Refining an antibody Fv against a BON domain-containing protein

The surface that this antibody Fv covers on its target, a BON domain-containing protein from Actinomycetes, is built mainly from β-strands, with contributions from loops and a helical segment. Acidic and basic side chains lie close together on the strands, and hydrophobic patches flank them.

The target sequence is: MRYEIRVDGHLSETLAEAFPELGHVVMAGQTVLFGPVVDEAQLYGLLARCQSLGLRVVEMRQLPE

The starting Fv is: VH: QVQLVQSGAEVKKPGASVKVSCKGSGYTFTDYYIHWVRQAPGQRLEWIGEILPIIGMTYYNQKFKGRVTLTVDISASTAYMELSSLRSEDTAVYYCARDFLFSDGSRALDVWGQGTLVTVSS VL: DVVMTQSPLSLPVTPGEPASISCRSSQSLLNINGISNLNWYLQKPGQSPQLLIYGVSNRASGVPDRFSGSGSGTDFTLKISRVEAEDVGVYYCMQATQGPYTFGQGTKVEIK

Backbone model:
Amino acid sequence: MRYEIRVDGHLSETLAEAFPELGHVVMAGQTVLFGPVVDEAQLYGLLARCQSLGLRVVEMRQLPE
Amino acid sequence: QVQLVQSGAEVKKPGASVKVSCKGSGYTFTDYYIHWVRQAPGQRLEWIGEILPIIGMTYYNQKFKGRVTLTVDISASTAYMELSSLRSEDTAVYYCARDFLFSDGSRALDVWGQGTLVTVSS
Amino acid sequence: DVVMTQSPLSLPVTPGEPASISCRSSQSLLNINGISNLNWYLQKPGQSPQLLIYGVSNRASGVPDRFSGSGSGTDFTLKISRVEAEDVGVYYCMQATQGPYTFGQGTKVEIK
Repeated sequence: MRYEIRVDGHLSETLAEAFPELGHVVMAGQTVLFGPVVDEAQLYGLLARCQSLGLRVVEMRQLPE
Repeated sequence: QVQLVQSGAEVKKPGASVKVSCKGSGYTFTDYYIHWVRQAPGQRLEWIGEILPIIGMTYYNQKFKGRVTLTVDISASTAYMELSSLRSEDTAVYYCARDFLFSDGSRALDVWGQGTLVTVSS
Repeated sequence: DVVMTQSPLSLPVTPGEPASISCRSSQSLLNINGISNLNWYLQKPGQSPQLLIYGVSNRASGVPDRFSGSGSGTDFTLKISRVEAEDVGVYYCMQATQGPYTFGQGTKVEIK
């Protein structure tokens, strides 16, 4: 599966490195994290990591293949 | 203000390729996905794919994978859809549309191009 | 693929009367975020589609308040409280929760 997780603001390079499994790009004043996700447990883990780092998740979607 | 303007109608023979352009204006082109959707005569709308212009990242409907290529020219604020190995069933109006993320986290195609008729006939 | 099914496919209406269009998805459109990306579009004769409703129930800019959307999970409804002559065209629901993104068959609204 592939997912996009969009968070508010521009993540610093250091904070982006907390997601080594994902690519990232800054656009429209937000950071888009994207990449492969093995299962829902990994997805929940990624969202929990966002919360623990104080990141506001604006949107999340499963990407088309 | 926000506007997507597409290239003109095309007539093609089976087996040819077509490339449709979609120029965006009135907004920051690189900040939004561009989607492509088609509508054959009397048929429902059909999603073809999307592209994120800032990095050229693409996603395709598997139905079209291998025949469709989405590209952008950032300096011209223009997206392109190329469809190859055309068949008569590819006769349709092809639309580009901007993907907008709303404040509640939902997303929709908020601005559409005027459409480009592609006719495939022998 | 998520299959979107609209009912009715043809809806003759009298101006001033209410109209209702159903859209059903083959699976839940609710994502893990608690958001349903179910949108409604109107395609007037000879025009490109235009956004009416996003996120189930939110009217797009410039859309009259006679249009309203509701629903959850797999079952969604677009209502027009009082149909006007300018409301004729084909209405489509679309899901953008998971790819490939898919549209309903369309509901042709026309004046009888």

All structures and outcomes here come from structure prediction, and none has been tested in the laboratory. Numbering is sequential along each chain, and antibody residues are marked VH or VL. Each candidate is made from, and compared with, the best design so far, called the template.

In the starting model, VH Arg107 in CDR-H3 forms salt bridges with target Glu4 and Glu59, while VH Glu50 in CDR-H2 pairs with target Arg61. Nonpolar CDR-H2 side chains cover target Val25, Met27 and Phe34, and VL Ile32 in CDR-L1 rests against target Leu43, Leu47 and Met60.

Candidate 1, VH Leu101→Phe + VH Gly105→Leu, is disfavored by the calculation. Both edits lie in CDR-H3. VH Leu101 lies against target Arg6 and Glu59, whereas the phenylalanine meets target Arg6, Gln30 and Val58. VH Gly105 only grazes target Val58 and Glu59, and its replacement leans on target Arg56 and Val58. The Fv shifts, making some new contacts but losing the salt bridge from VH Arg107 to target Glu4. The added bulk may push the loop out of register.

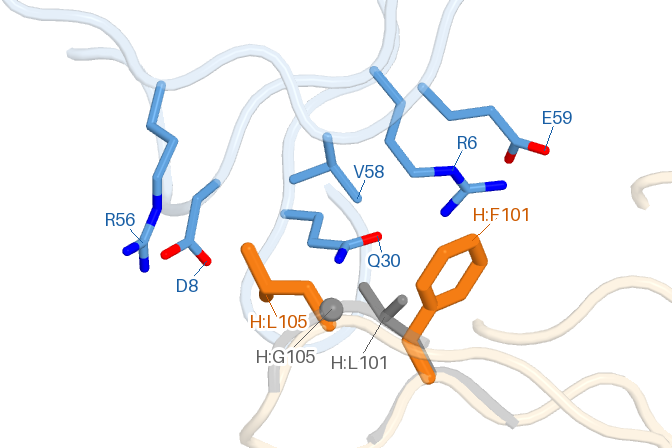
VH Leu101→Phe + VH Gly105→Leu near target Arg6, Gln30, Arg56 and Val58, with the old binder laid onto the new pose, old side chains gray, new ones orange and target residues blue. Dashes in these pictures mark polar contacts in a single prediction; the text follows the consensus of the predictions, so the two can differ.

Candidate 2, VH Asp31→Leu + VH Arg107→Gly, is predicted to diminish binding greatly. In the template, VH Asp31 in CDR-H1 hydrogen-bonds to the backbone of target Ala28, and VH Arg107 bridges target Glu4 and Glu59. Neither replacement can supply those side-chain interactions, which is a plausible cause. The candidate cannot be placed reliably on the target, so its own contacts are unknown.

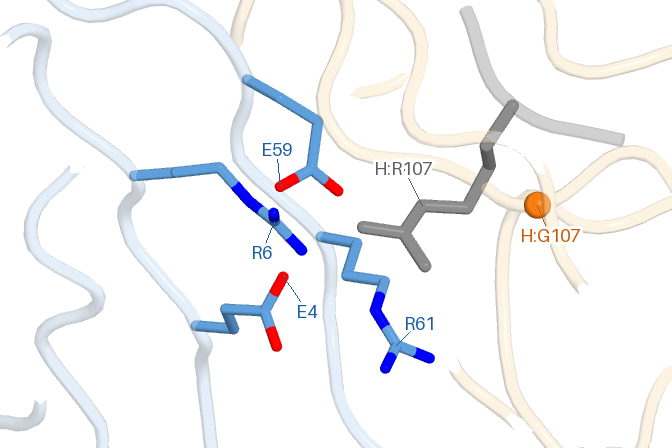
VH Arg107→Gly, overlaid on the template pose, with target Glu4, Arg6, Glu59 and Arg61.

Candidate 3 carries VH Tyr59→Arg + VL Asn33→Lys, and the calculation strongly disfavors it. VH Tyr59 in CDR-H2 covers target Leu63 and Pro64, while VL Asn33 in CDR-L1 touches target Met60. No dependable binding mode emerges after the edits. Each puts a positive charge beside nonpolar target residues, where shedding water probably costs more than the contact returns.

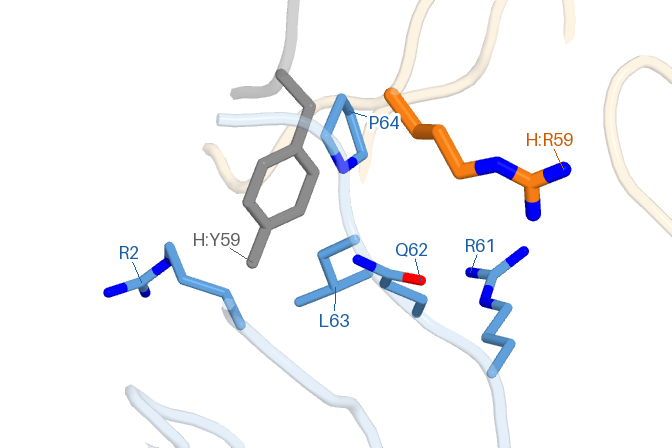
VH Tyr59→Arg beside target Arg2, Arg61, Leu63 and Pro64.

With VH Ile54→Met + VH Met57→Tyr, candidate 4 is heavily disfavored. The original CDR-H2 residues sit against target Val25 and Phe34, respectively, and the edited Fv has no well-defined position. A longer chain and a bulky ring may fit this patch poorly despite being largely hydrophobic, although their effects cannot be separated.

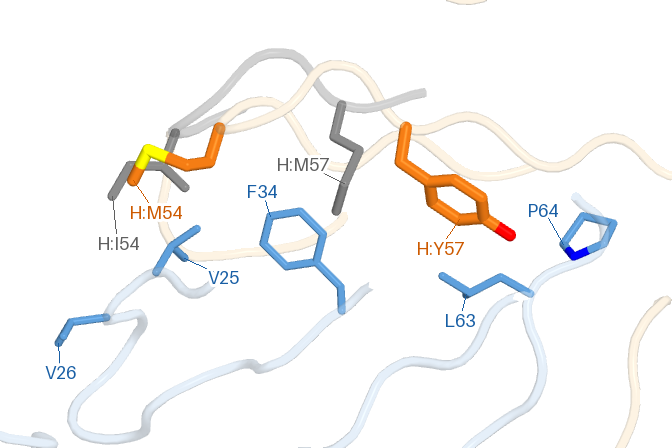
VH Ile54→Met + VH Met57→Tyr near target Val25 and Phe34.

In candidate 5, VH Glu50→Lys + VH Ser103→Glu is predicted to diminish binding sharply. VH Ser103 in CDR-H3 has no lasting target contact, but VH Glu50 forms a salt bridge with target Arg61. Lysine would turn that attraction into repulsion. This is the likelier explanation, though the new complex is too uncertain to inspect.

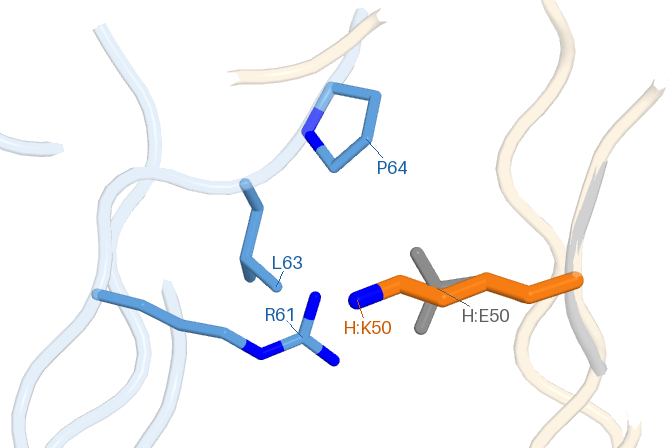
VH Glu50→Lys, overlaid on the template pose, with target Arg61, Leu63 and Pro64.

Candidate 6, VH Asp31→Trp + VH Tyr33→Trp, is strongly disfavored by the calculation. These CDR-H1 positions originally hydrogen-bond to the target Ala28 backbone and to target Glu4, respectively. The model cannot settle on an orientation for the edited Fv. Large indole rings could crowd the surface while removing the original polar groups.

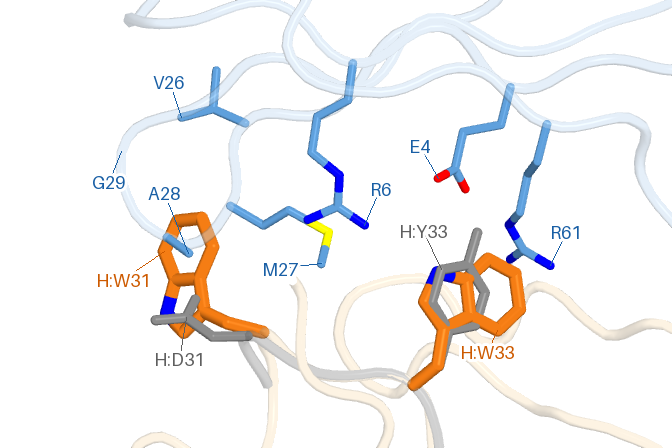
VH Asp31→Trp + VH Tyr33→Trp, overlaid on the template pose, with target Glu4, Met27 and Ala28.

For candidate 7, VH Leu101→Thr + VH Arg107→Leu, predicted binding is greatly diminished. Threonine offers less nonpolar surface to target Arg6 and Glu59, and leucine cannot replace the salt bridges to target Glu4 and Glu59. No trustworthy complex results, perhaps because those carboxylates would face a hydrocarbon in place of a countercharge.

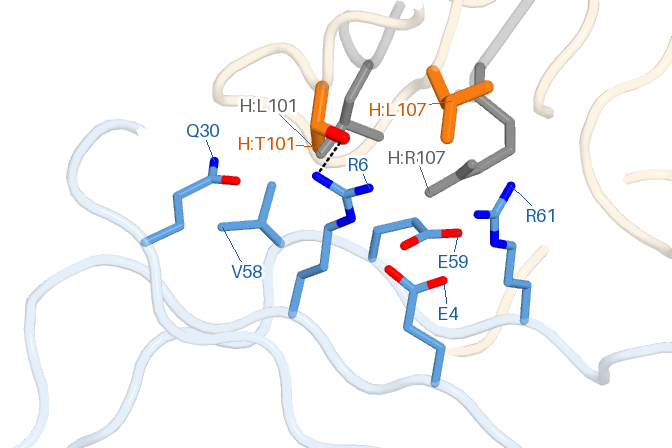
VH Leu101→Thr + VH Arg107→Leu among target Glu4, Arg6, Glu59 and Arg61.

Candidate 8, VH Ser106→Pro + VL Gln98→Lys, is predicted to boost binding and replaces the starting Fv as the template. VH Ser106 has no persistent contact, and the proline only brushes target Arg6. In CDR-L3, lysine remains as marginal to target Gln62 as glutamine is. The gains appear elsewhere: the VH Phe102 backbone hydrogen-bonds to target Arg6, VH Tyr32 meets target Ala28, and VH Tyr33 meets target Met27, although VH Leu101 leaves target Glu59. Proline restricts backbone rotation and may hold CDR-H3 in a useful shape, but the credit belongs to the pair.

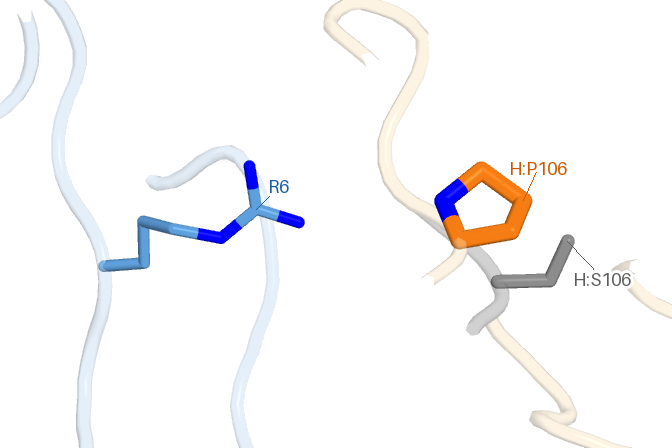
VH Ser106→Pro beside target Arg6.

Candidate 9 introduces VH Tyr59→Phe + VH Arg107→His and is strongly disfavored. Phenylalanine keeps the contacts with target Leu63 and Pro64 but not the one that tyrosine now makes with target Arg2. Histidine hydrogen-bonds to target Glu59 and touches target Arg61, yet the salt bridges are gone. So are the bonds from the VH Phe102 and VH Gly105 backbones to target Arg6. Shorter and mostly neutral, histidine seems a poor substitute for arginine here.

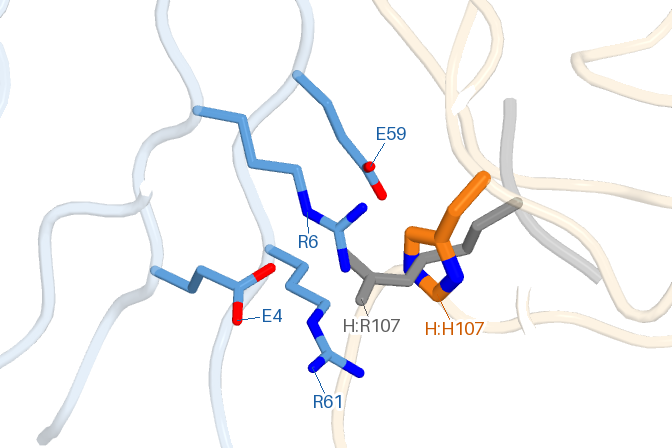
VH Arg107→His among target Glu4, Arg6, Glu59 and Arg61.

Candidate 10, VH Pro106→Leu + VL Lys98→Gln, is predicted to diminish binding. The faint contacts with target Arg6 and Gln62 disappear. VL Asn33 gains a hydrogen bond to the target Val58 backbone, but VH Gly105 loses its bond to target Arg6, and VL Asn31 its bond to the target Met60 backbone. This fits a loop-shaping role for proline without proving it, since both positions again change together.

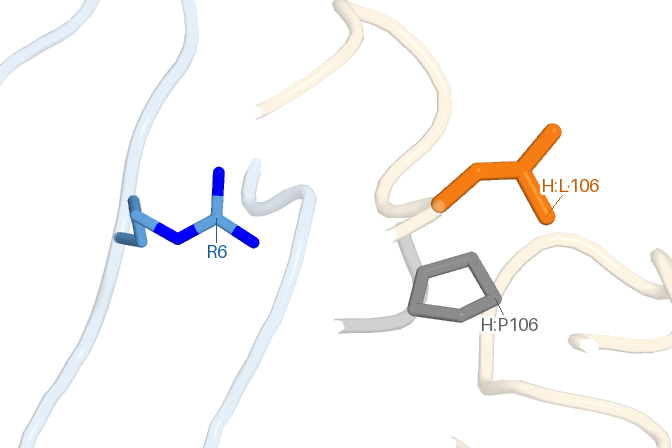
VH Pro106→Leu beside target Arg6.

Candidate 11 combines VH Arg107→His + VL Asn37→His, which the calculation disfavors by a wide margin. Both original residues engage target Glu59, the arginine through a salt bridge and the CDR-L1 asparagine through a hydrogen bond. The edited Fv finds no convincing placement, possibly because that glutamate loses support from both chains at once.

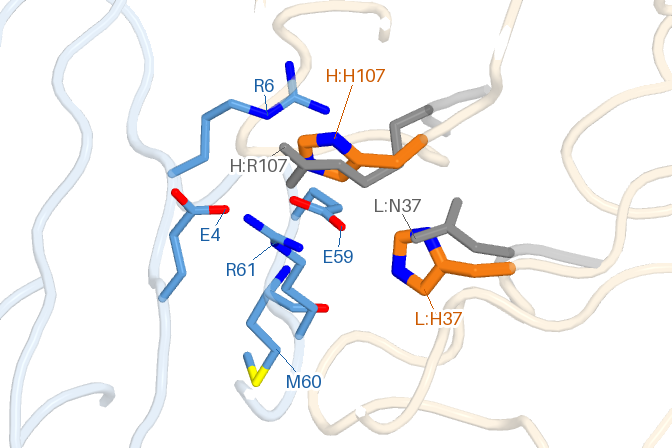
VH Arg107→His + VL Asn37→His, overlaid on the template pose, with target Glu4, Glu59 and Arg61.

With VH Asp31→Glu + VH Arg107→Leu, candidate 12 is predicted to diminish binding severely. The first edit keeps the charge of a residue lying against target Ala28, whereas the second removes the charge that pairs with target Glu4 and Glu59. Chemistry points to the second, although the model gives no reliable geometry to confirm it.

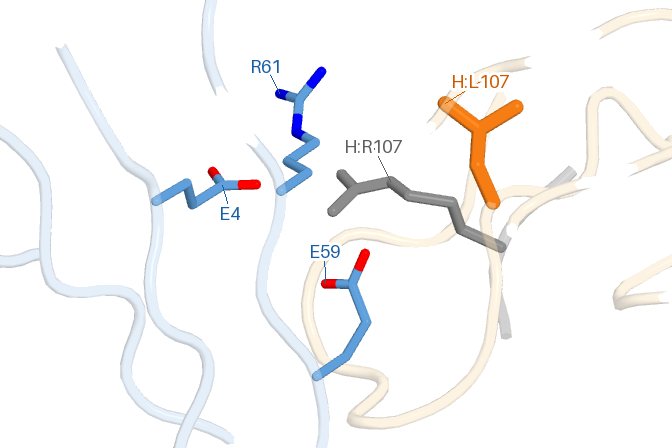
VH Arg107→Leu, overlaid on the template pose, with target Glu4, Glu59 and Arg61.

Candidate 13, VH Met57→Leu + VH Phe102→Tyr, is favored by the calculation, and both edits pass into the template. Leucine rests on target Phe34 as methionine does, and tyrosine retains the backbone hydrogen bond to target Arg6. The contacts therefore do not explain the gain. Leucine is less flexible than methionine and smaller than the tyrosine of candidate 4, so it may suit this patch, but either edit could be responsible.

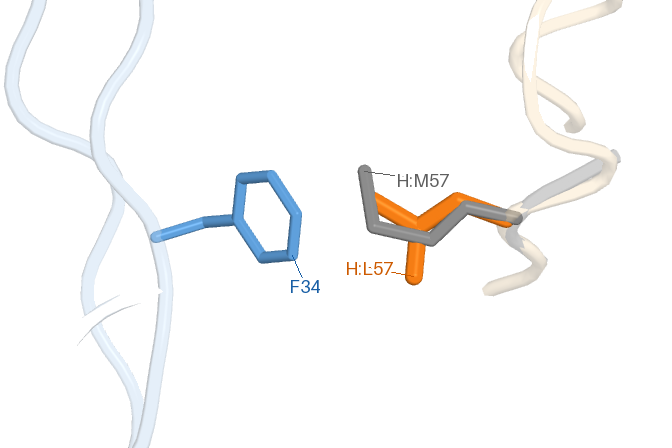
VH Met57→Leu beside target Phe34.

In candidate 14, VH Leu101→Ile + VH Arg107→His is heavily disfavored. The Fv adopts a different pose. Isoleucine holds none of the leucine's contacts, now with target Arg6 and Met27, and histidine merely skims target Val26 instead of engaging the glutamates. Losing the salt bridges may leave CDR-H3 without its anchor.

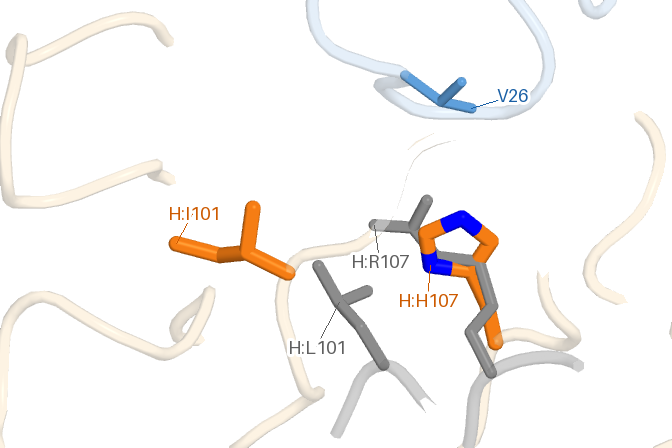
VH Leu101→Ile + VH Arg107→His with target Val26, the old binder laid onto the new pose.

Candidate 15 carries VL Asn31→Leu + VL Tyr101→Gln and is predicted to boost binding, so it becomes the template. In CDR-L1, leucine gives up the asparagine's hydrogen bond to the target Met60 backbone but still lies against that residue and extends to target Arg61. In CDR-L3, glutamine loses the tyrosine's hydrogen bond to target Arg61 and scarcely reaches it. Added nonpolar contact may outweigh hydrogen bonds that water can replace, though neither edit is tested alone.

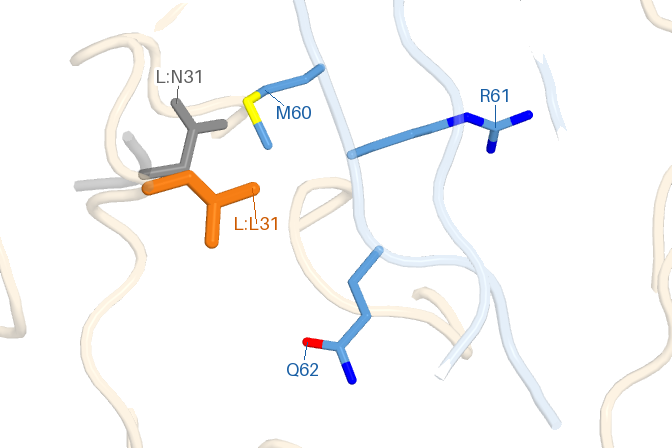
VL Asn31→Leu beside target Met60, Arg61 and Gln62.

Candidate 16, VH Leu101→Ser + VL Lys98→Phe, leaves predicted binding essentially unchanged, and the template is kept. Serine stays against target Arg6 but loses the leucine's contact with target Met27 and its backbone hydrogen bond to target Gln30. Phenylalanine makes fuller contact with target Gln62 than lysine does. Either both positions are tolerant, or a loss and a gain cancel.

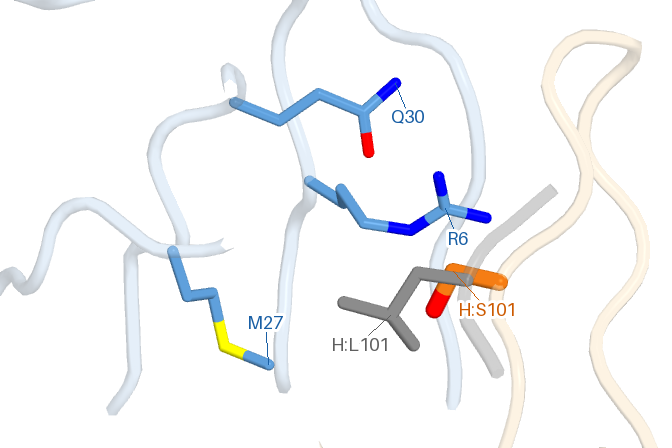
VH Leu101→Ser near target Arg6, Met27 and Gln30.

Candidate 17, VH Leu101→Val + VH Arg107→Gly, is strongly disfavored by the calculation. Valine shortens the side chain facing target Arg6 and Met27, glycine removes the one bridging target Glu4 and Glu59, and the complex becomes ill-defined. Because candidate 16 accommodates a small residue at VH position 101, loss of the arginine is the more probable cause.

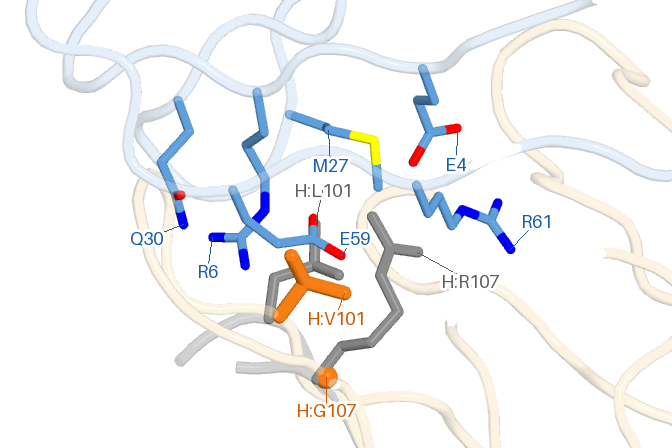
VH Leu101→Val + VH Arg107→Gly, overlaid on the template pose, with target Glu4, Arg6, Met27 and Glu59.

The best design overall is candidate 15, which has a confidently modelled interface and is strongly favored over the starting Fv. It carries VH Met57→Leu + VH Phe102→Tyr + VH Ser106→Pro + VL Asn31→Leu + VL Gln98→Lys + VL Tyr101→Gln.

Its sequence is: VH: QVQLVQSGAEVKKPGASVKVSCKGSGYTFTDYYIHWVRQAPGQRLEWIGEILPIIGLTYYNQKFKGRVTLTVDISASTAYMELSSLRSEDTAVYYCARDFLYSDGPRALDVWGQGTLVTVSS VL: DVVMTQSPLSLPVTPGEPASISCRSSQSLLLINGISNLNWYLQKPGQSPQLLIYGVSNRASGVPDRFSGSGSGTDFTLKISRVEAEDVGVYYCMQATKGPQTFGQGTKVEIK

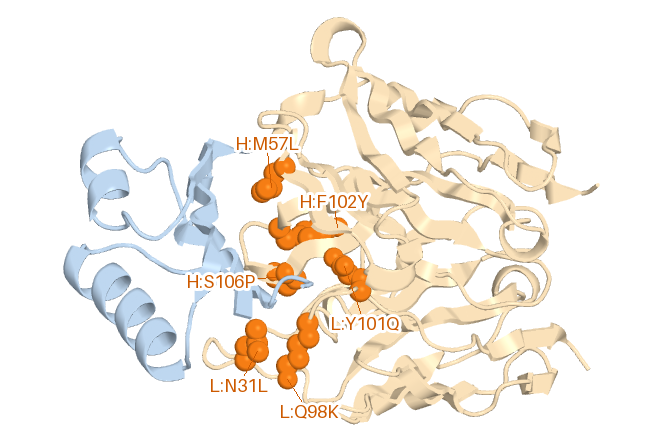
The final complex, with the target pale blue, the Fv pale orange and side chains that differ from the start shown as orange spheres.

Against this target, the predictions favor a binder that matches the charges on the strands. VH Arg107 pairs with target Glu4 and Glu59 despite the nearby target Arg6 and Arg61, supported by hydrogen bonds from VH Tyr33 and VL Asn37, while VH Glu50 pairs with target Arg61. Every candidate that replaces VH Arg107 is strongly disfavored, although each also carries another edit. The favored CDR-H3 contains VH Tyr102 and VH Pro106 and presents its backbone to target Arg6.

Around this polar center, the predictions favor medium-sized aliphatic side chains: VH Leu52, VH Ile55 and VH Leu57 over the patch of target Val25, Met27 and Phe34, VL Leu31 over target Met60, and VL Ile32 against the helical patch. The ring of VH Tyr59 covers target Leu63 and Pro64, while VH position 101 and VL position 98 appear more permissive. Judging from paired edits, the changes to avoid are removing or reversing the central charges, placing positive charges against the nonpolar patches, and crowding the VH loops with several larger side chains at once.